The target is a bacterial VOC domain-containing protein.

Target sequence: MGHPIPAGYHAITPHLVIKGAAEAIEFYKRAFGAEEVCRMPFPAEDGGVKIGHAELQIGDSRLFLADEFPSYGSVGPEGSSPVTIHLYVTDADATFDRAVEAGATVKMPLEDAFWGDRYGKLVDPFGHHWSIAEHLEDLTPE

Starting binder sequence: QFFYFENYEEMREEALKLLDELEKKYKDKIILEILKELREIVEKGPTEVALGYLYFFLVFLSQ

Folding the sequences together gives this model.
């Protein structure tokens, strides 16, 4: 897979726009065990400092995020989101509980689903939607 | 206008040049602190992806 996909990346990397990206980084660390790869400042229009780009590692995957920059049409969710990020973890109960303790809202309680996963849904404090899953068994046609 | 780099080190060198220019252009203490942090990132050898985003930011600030 030569140069087109950099080492450490996969074909899809979510790139979130978040109001309060610095606080979101701390939330993702607590909730999902995120590790910060980098964080880059950028000037805010009001003369302060925003996060222009940040990269986290969650499990085997990268997550990009940045603060809102409304003048460039870059805004985060308000009230709803058309995207849910599906996160597979090794211990769904621990992850789900940690996320709720960190401030996420339960959208669907964590339960054993008919397709063989333990599955639940959360809305994080910044309005992004997550499904948390642990694969418990493979279901065969027979 | 597109910027095409032959390799990683060329992009990193161009980023350092832009930082030198921007440090002369801006007098705002907060912006200068941001440039200092960006310079530290460049000097530590960031990933190609991170350097690309950083360079884009520097180009934006230079306009």

All structures and outcomes here are computed, and none has been measured in an experiment.

Does the binder's L38V, L54M variant lose affinity for the target?

Prediction: Yes, a great deal is lost. Originally, L38 in helix 2 rests on target P41, and L54 in helix 3 on target M40. The variant cannot be placed reliably, so its contacts are unknown. Shorter valine or longer methionine may spoil the fit, but this step cannot tell which. The starting design stays.

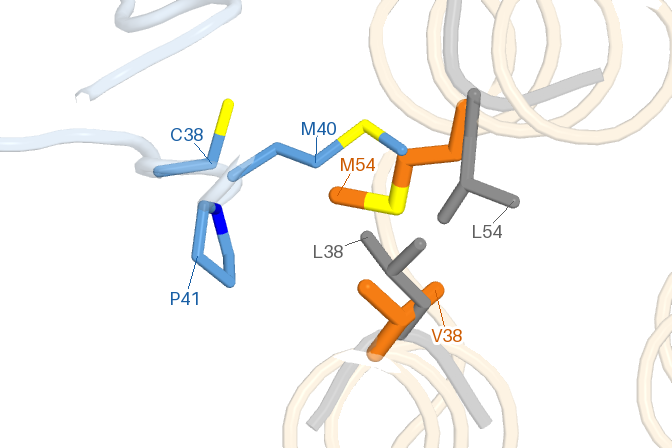
L38V and L54M near target C38, M40 and P41, with old side chains in gray, new ones in orange and target residues in blue. Each close-up shows one of several predicted models, with close polar atoms joined by dashes; the text follows the consensus of the predictions, so the two can differ.

What is the binding outcome of L38Y with A50Q?

Prediction: An improvement. Tyrosine keeps the contact with target P41 and adds a hydrogen bond to its backbone. In helix 3, A50 only grazes target C38, M40 and E55, whereas the longer glutamine lies against all three and hydrogen bonds to E55. Either mutation could supply the gain, and both are carried forward.

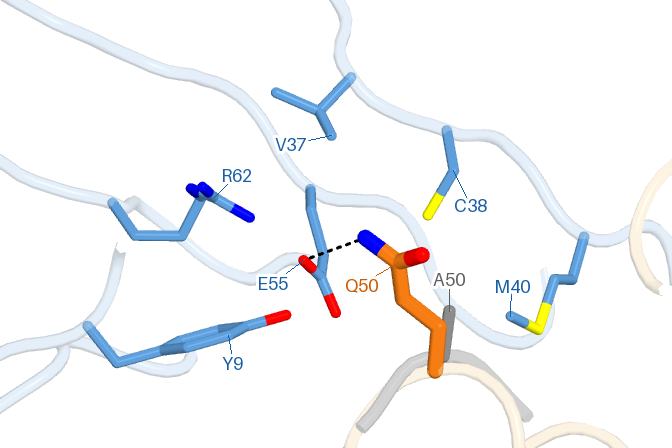
A50Q among target C38, M40 and E55.

Would I31R and F57W strengthen the binder's grip?

Prediction: No, binding stays roughly where it is. Arginine in helix 2 meets target P43 just as I31 does. In helix 3, F57 touches target M40, F42, G52 and H53; tryptophan gives up M40 and H53 but reaches F69 and hydrogen bonds to the G52 backbone. Target M40 also trades contact with binder Q50 for Y38. Gains and losses may cancel, and neither mutation is kept.

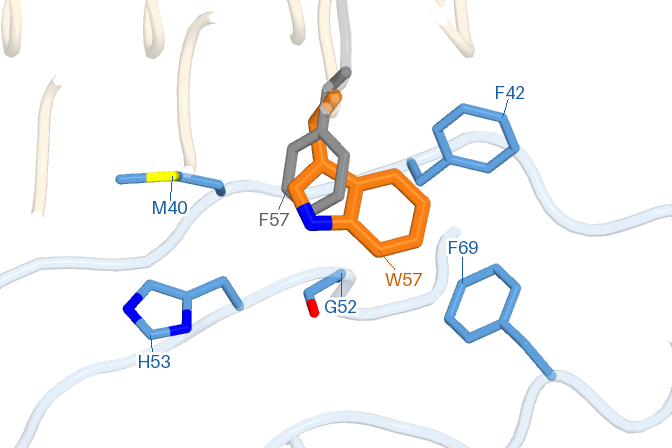
F57W with target M40, F42, G52, H53 and F69.

After I34P and L61F, does the binder attach better than the best design so far?

Prediction: No, it attaches far less well. I34 in helix 2 nestles among target P41, F42, P43 and V49, while proline reaches only P41. Phenylalanine at 61, near the end of helix 3, retains leucine's contacts with target F42 and P43. Proline is the likelier cause, since it also tends to disrupt helices. Both are discarded.

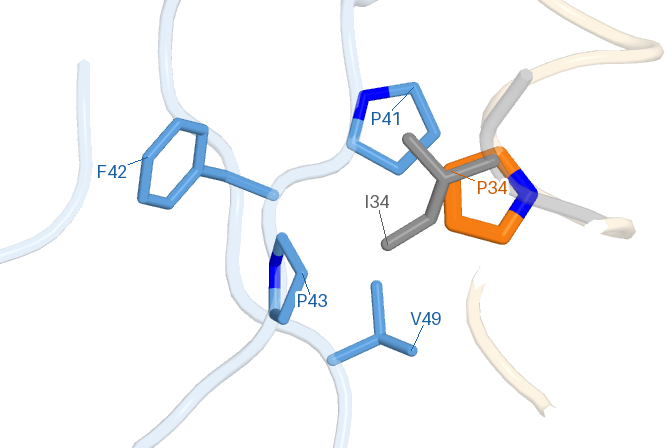
I34P beside target P41, F42, P43 and V49.

Does the I34L, Y38M variant lose affinity?

Prediction: Yes, and the loss is large. Leucine touches the same four target residues as I34. Methionine still meets target P41 but has no hydroxyl to bond with its backbone, and binder Y53 loses contact with target M40. The missing bond may matter, as may leucine's different branching. The pair is dropped.

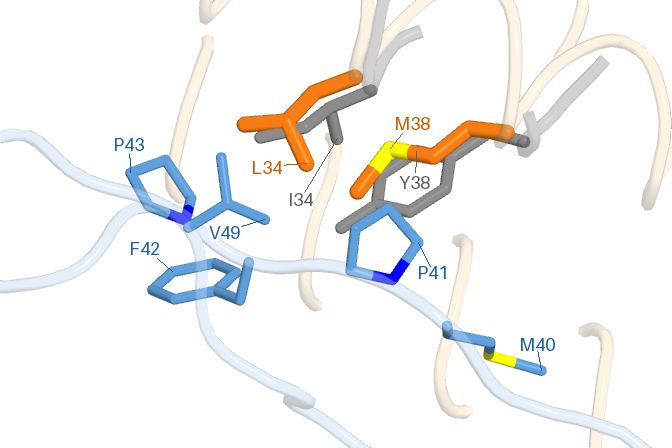
I34L and Y38M with target M40, P41, F42, P43 and V49.

How does binding respond to I41M with T47N?

Prediction: It improves. Methionine in helix 2 lies against target M40, as isoleucine does. In the loop before helix 3, asparagine preserves threonine's hydrogen bond to target Y9 but not its packing there, while binder V49 picks up target P6. Flexible methionine may fit more comfortably, though the contacts do not clearly explain the gain. Both mutations join the best design so far.

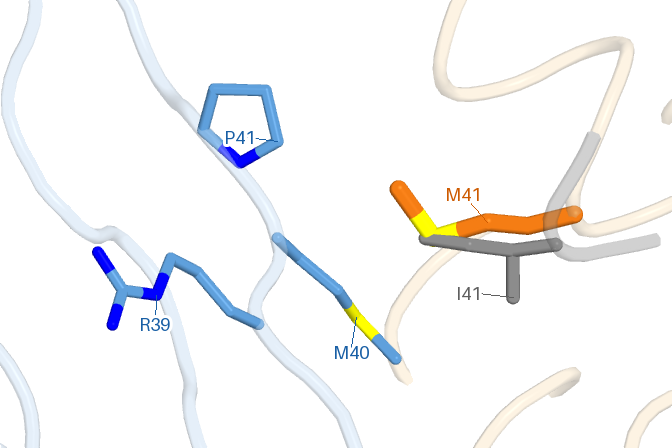
I41M next to target R39, M40 and P41.

Would I30V and F60L tighten the binder's hold?

Prediction: No, it remains about the same. I30 in helix 2 sits against target G48, while the shorter valine only brushes G47, G48 and V49. In helix 3, F60 touches target F42 and Y72, and leucine keeps only F42. The weakened contacts appear to contribute little. Neither mutation is adopted.

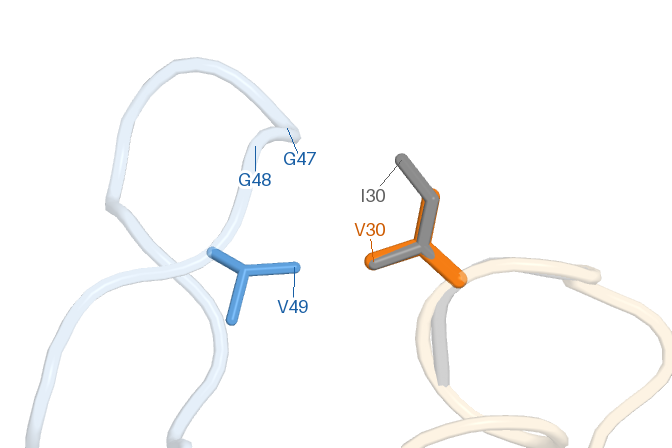
I30V near target G47, G48 and V49.

With Y4G and M11E, does the binder attach better than before?

Prediction: Yes, it attaches better. Both positions are in helix 1, and neither touches the target consistently before or after mutation, so contacts cannot explain the result. An indirect effect on the binder's own fold is possible. Both mutations are carried forward.

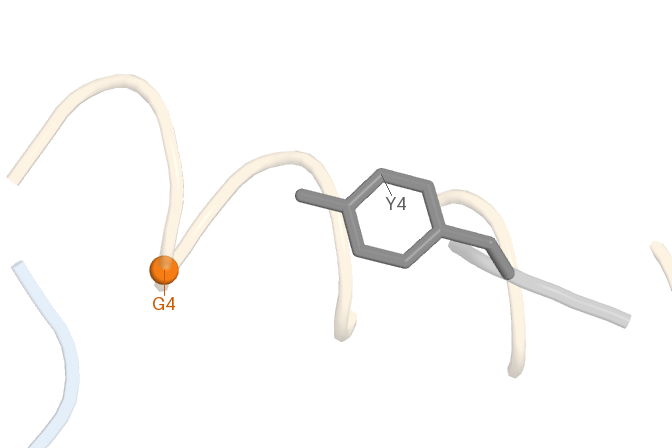
Y4G, with the old binder laid onto the new pose and no target residue close enough to draw.

Does the Y38L, F60R variant give up affinity?

Prediction: Yes, affinity is lost. Leucine stays against target P41 but forfeits the backbone hydrogen bond. Arginine touches target F42 and Y72 as F60 does, now bringing a charge to these aromatic rings, and binder Y53 gains target H15. The result fits a useful role for the Y38 hydroxyl, although arginine could share the blame. Both are set aside.

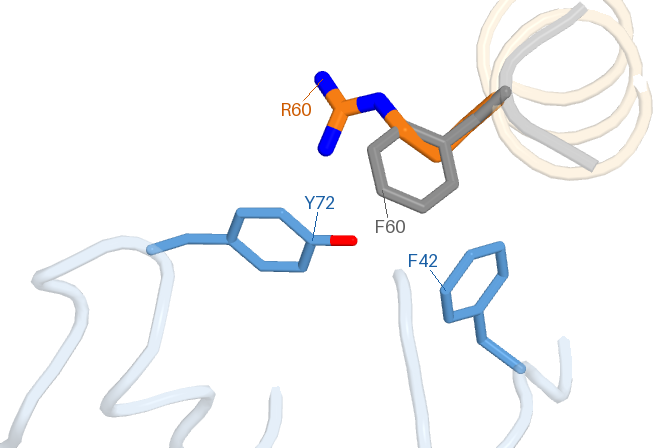
F60R with target F42 and Y72.

What is the binding outcome of I34Y with Q50Y?

Prediction: A large reduction. In the best design so far, I34 sits among target P41, F42, P43 and V49. Q50 lies against target C38 and M40, no longer showing its bond to E55. The variant has no dependable modelled position, so new contacts cannot be read. A bulky ring may crowd either site, and neither is kept.

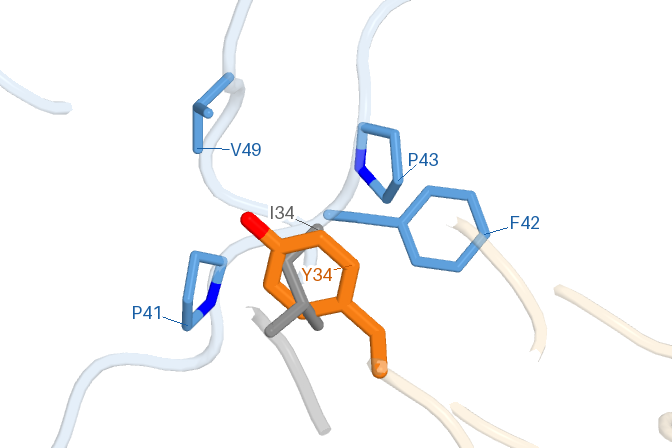
I34Y among target P41, F42, P43 and V49.

Would I34L and L54I strengthen the grip?

Prediction: No, they weaken it greatly. Leucine at 34 retains target P41, F42 and P43 but loses V49, and isoleucine at 54 still meets target M40. Both mutations merely move a branch in the side chain, which suggests that exact shape matters at one or both sites. The best design so far stands.

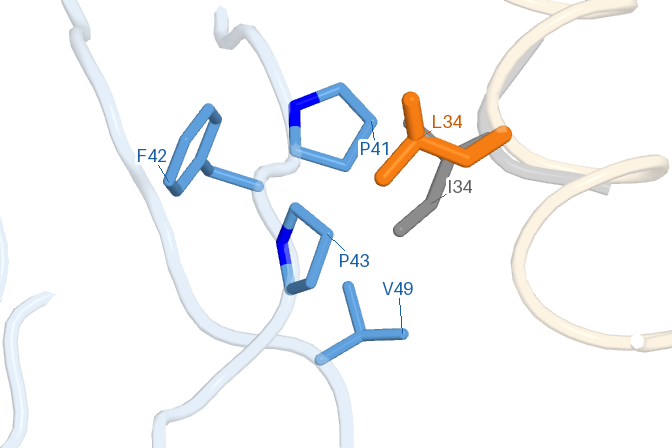
I34L beside target P41, F42, P43 and V49.

After Y53F and L54I, does the binder attach more firmly?

Prediction: No, it attaches less well. Y53 in helix 3 touches target M40 and H53; phenylalanine keeps both and adds H15 and F64. Isoleucine at 54 again meets target M40. More contacts do not ensure a better fit. L54I is suspect because it recurs from the previous step, but losing the tyrosine hydroxyl could also matter. Neither is retained.

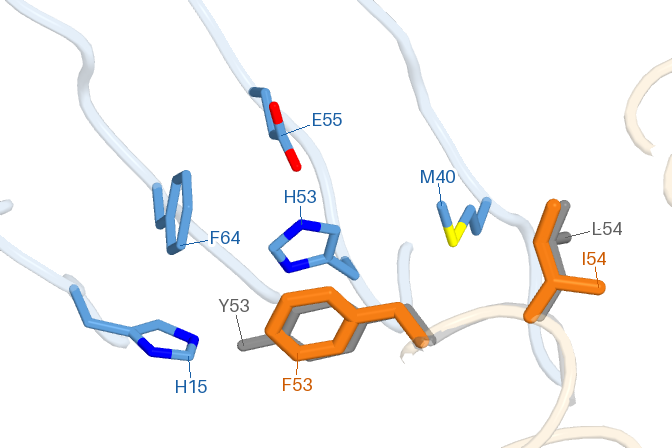
Y53F and L54I with target H15, M40, H53 and F64.

Does the F2P, F60I variant lose affinity?

Prediction: No, affinity is preserved. Position 2, at the start of helix 1, has no lasting target contact with either residue. Isoleucine at 60 keeps target F42 and lets go of Y72, as leucine does, again suggesting that the Y72 contact is dispensable. With no clear gain, the design stays unchanged.

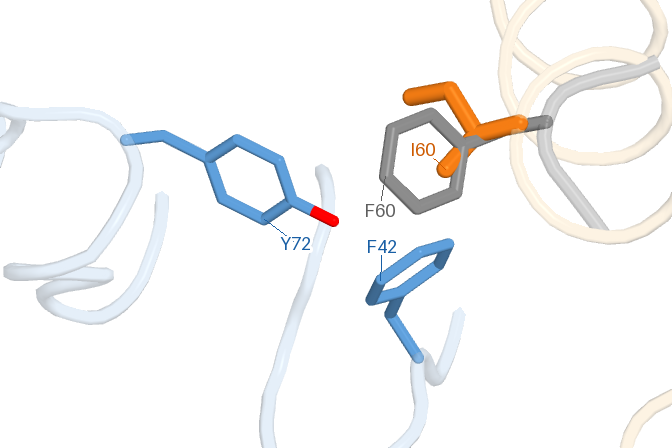
F60I near target F42 and Y72.

What happens to binding with I30F and L54I?

Prediction: It falls sharply. The ring at 30 meets target G47 and V49 in place of G48. Position 54 remains against target M40, which binder Y38 now touches too. Every variant containing L54I has fared worse, perhaps because branching close to the backbone suits this helical site poorly, but the ring may add its own cost. Both are rejected.

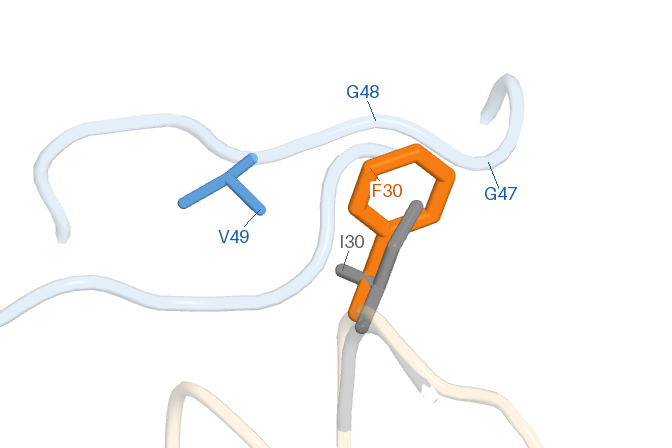
I30F alongside target G47, G48 and V49.

Would Y38K and Y53S give the binder a stronger hold?

Prediction: No, a much weaker one. The mutations remove one tyrosine that bonds to the target P41 backbone and another that covers target M40 and H53. No trustworthy arrangement of the complex emerges. Charged lysine and small serine probably replace those broad rings poorly, though their separate effects are unknown. Both tyrosines stay.

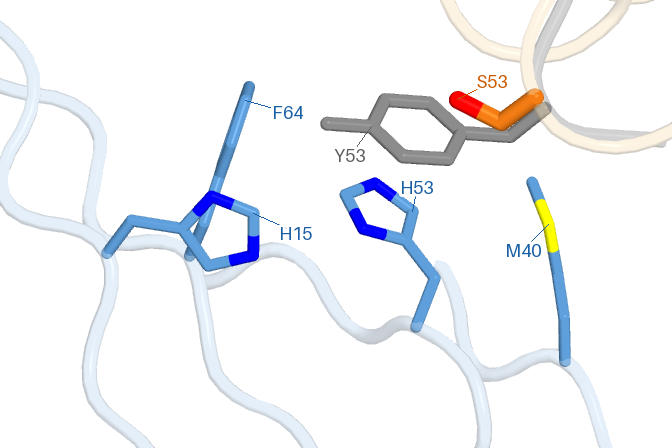
Y53S near target H15, M40, H53 and F64, with the variant laid onto the earlier design's pose.

Following I30E and N47R, does the binder attach better?

Prediction: No, it attaches far less well. Glutamate keeps the contact with target G48, bonds to its backbone and reaches target V49. Arginine trades the hydrogen bond with target Y9 for one to the target A7 backbone, and comes close to the positively charged target R62. Repulsion and the lost Y9 bond plausibly outweigh the new bonds, though glutamate may also hurt. The pair is discarded.

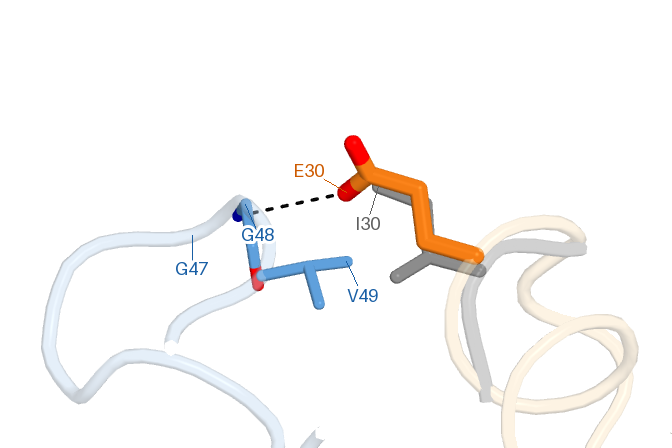
I30E beside target G47, G48 and V49.

Does the Q50I, F60V variant lose affinity?

Prediction: No, it holds about steady. Isoleucine keeps glutamine's contacts with target C38 and M40 and also touches E55, while valine retains target F42 but not Y72. Elsewhere, binder Y38, E48 and Y53 gain target M40, P6 and F64, respectively. Position 50 thus seems to need moderate bulk more than a polar tip. Neither mutation is carried forward.

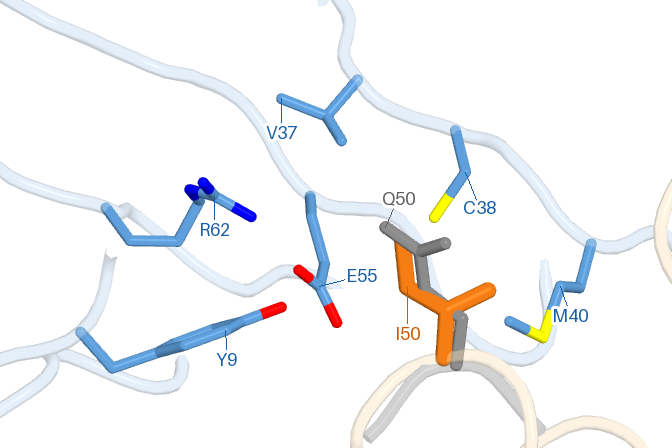
Q50I among target C38, M40 and E55.

What is the binding outcome of E43A with V59L?

Prediction: No meaningful shift. Position 43 in helix 2 and position 59 in helix 3 make no persistent target contact in either design, which is consistent with the lack of effect. Neither is adopted.

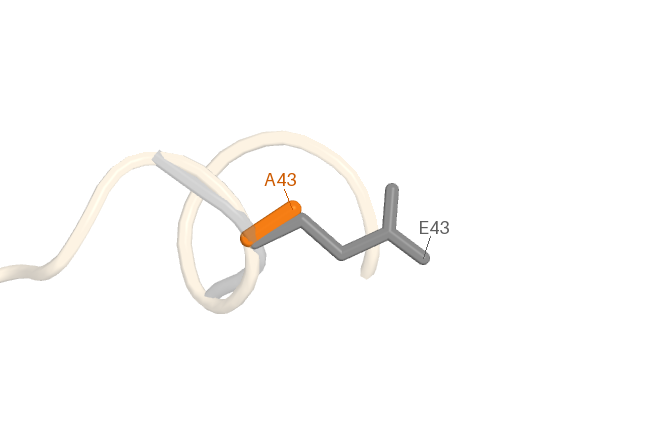
E43A, with no target residue close enough to draw.

The best design overall carries Y4G, M11E, L38Y, I41M, T47N and A50Q. It is predicted to bind far better than the start, with a confidently modelled interface.

Final binder sequence: QFFGFENYEEEREEALKLLDELEKKYKDKIILEILKEYREMVEKGPNEVQLGYLYFFLVFLSQ

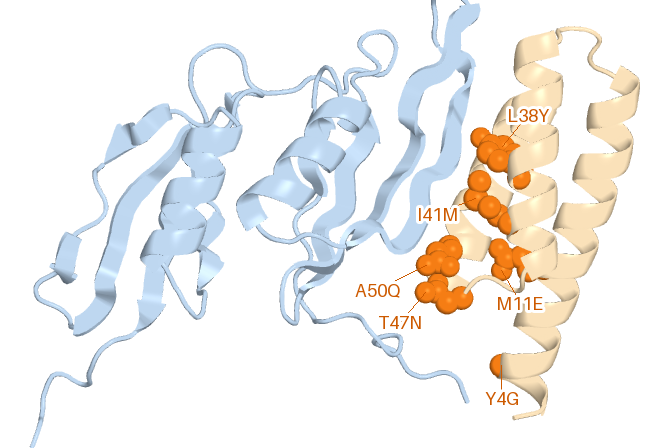
The final complex, with the target in pale blue, the binder in pale orange and side chains that differ from the start as orange spheres.

The predictions favor a close, mostly hydrophobic fit of binder helices 2 and 3 over the target strand from M40 to P43. Because mutations come in pairs, individual preferences remain inferences. The most consistent are isoleucine at binder 34, among target P41, F42, P43 and V49, and leucine at 54, against target M40: every variant altering either fares worse, even with a similar side chain.

The favored design also has aromatic rings at 53 and 57, over target M40 and H53, with tryptophan apparently tolerated at 57. M41 adds contact with target M40, and L61 with target F42 and P43. Two hydrogen bonds look worth keeping, from binder Y38 to the target P41 backbone and from binder N47 to target Y9. Position 50 suits a medium-sized side chain such as glutamine or isoleucine, while isoleucine or valine serves at 30, and several smaller hydrophobic residues can replace F60.

The predictions argue against proline or a bulky ring at 34, shrinking Y53, giving up the Y38 hydrogen bond and placing positive charge near target R62. They favor well-matched shape over simply adding contacts.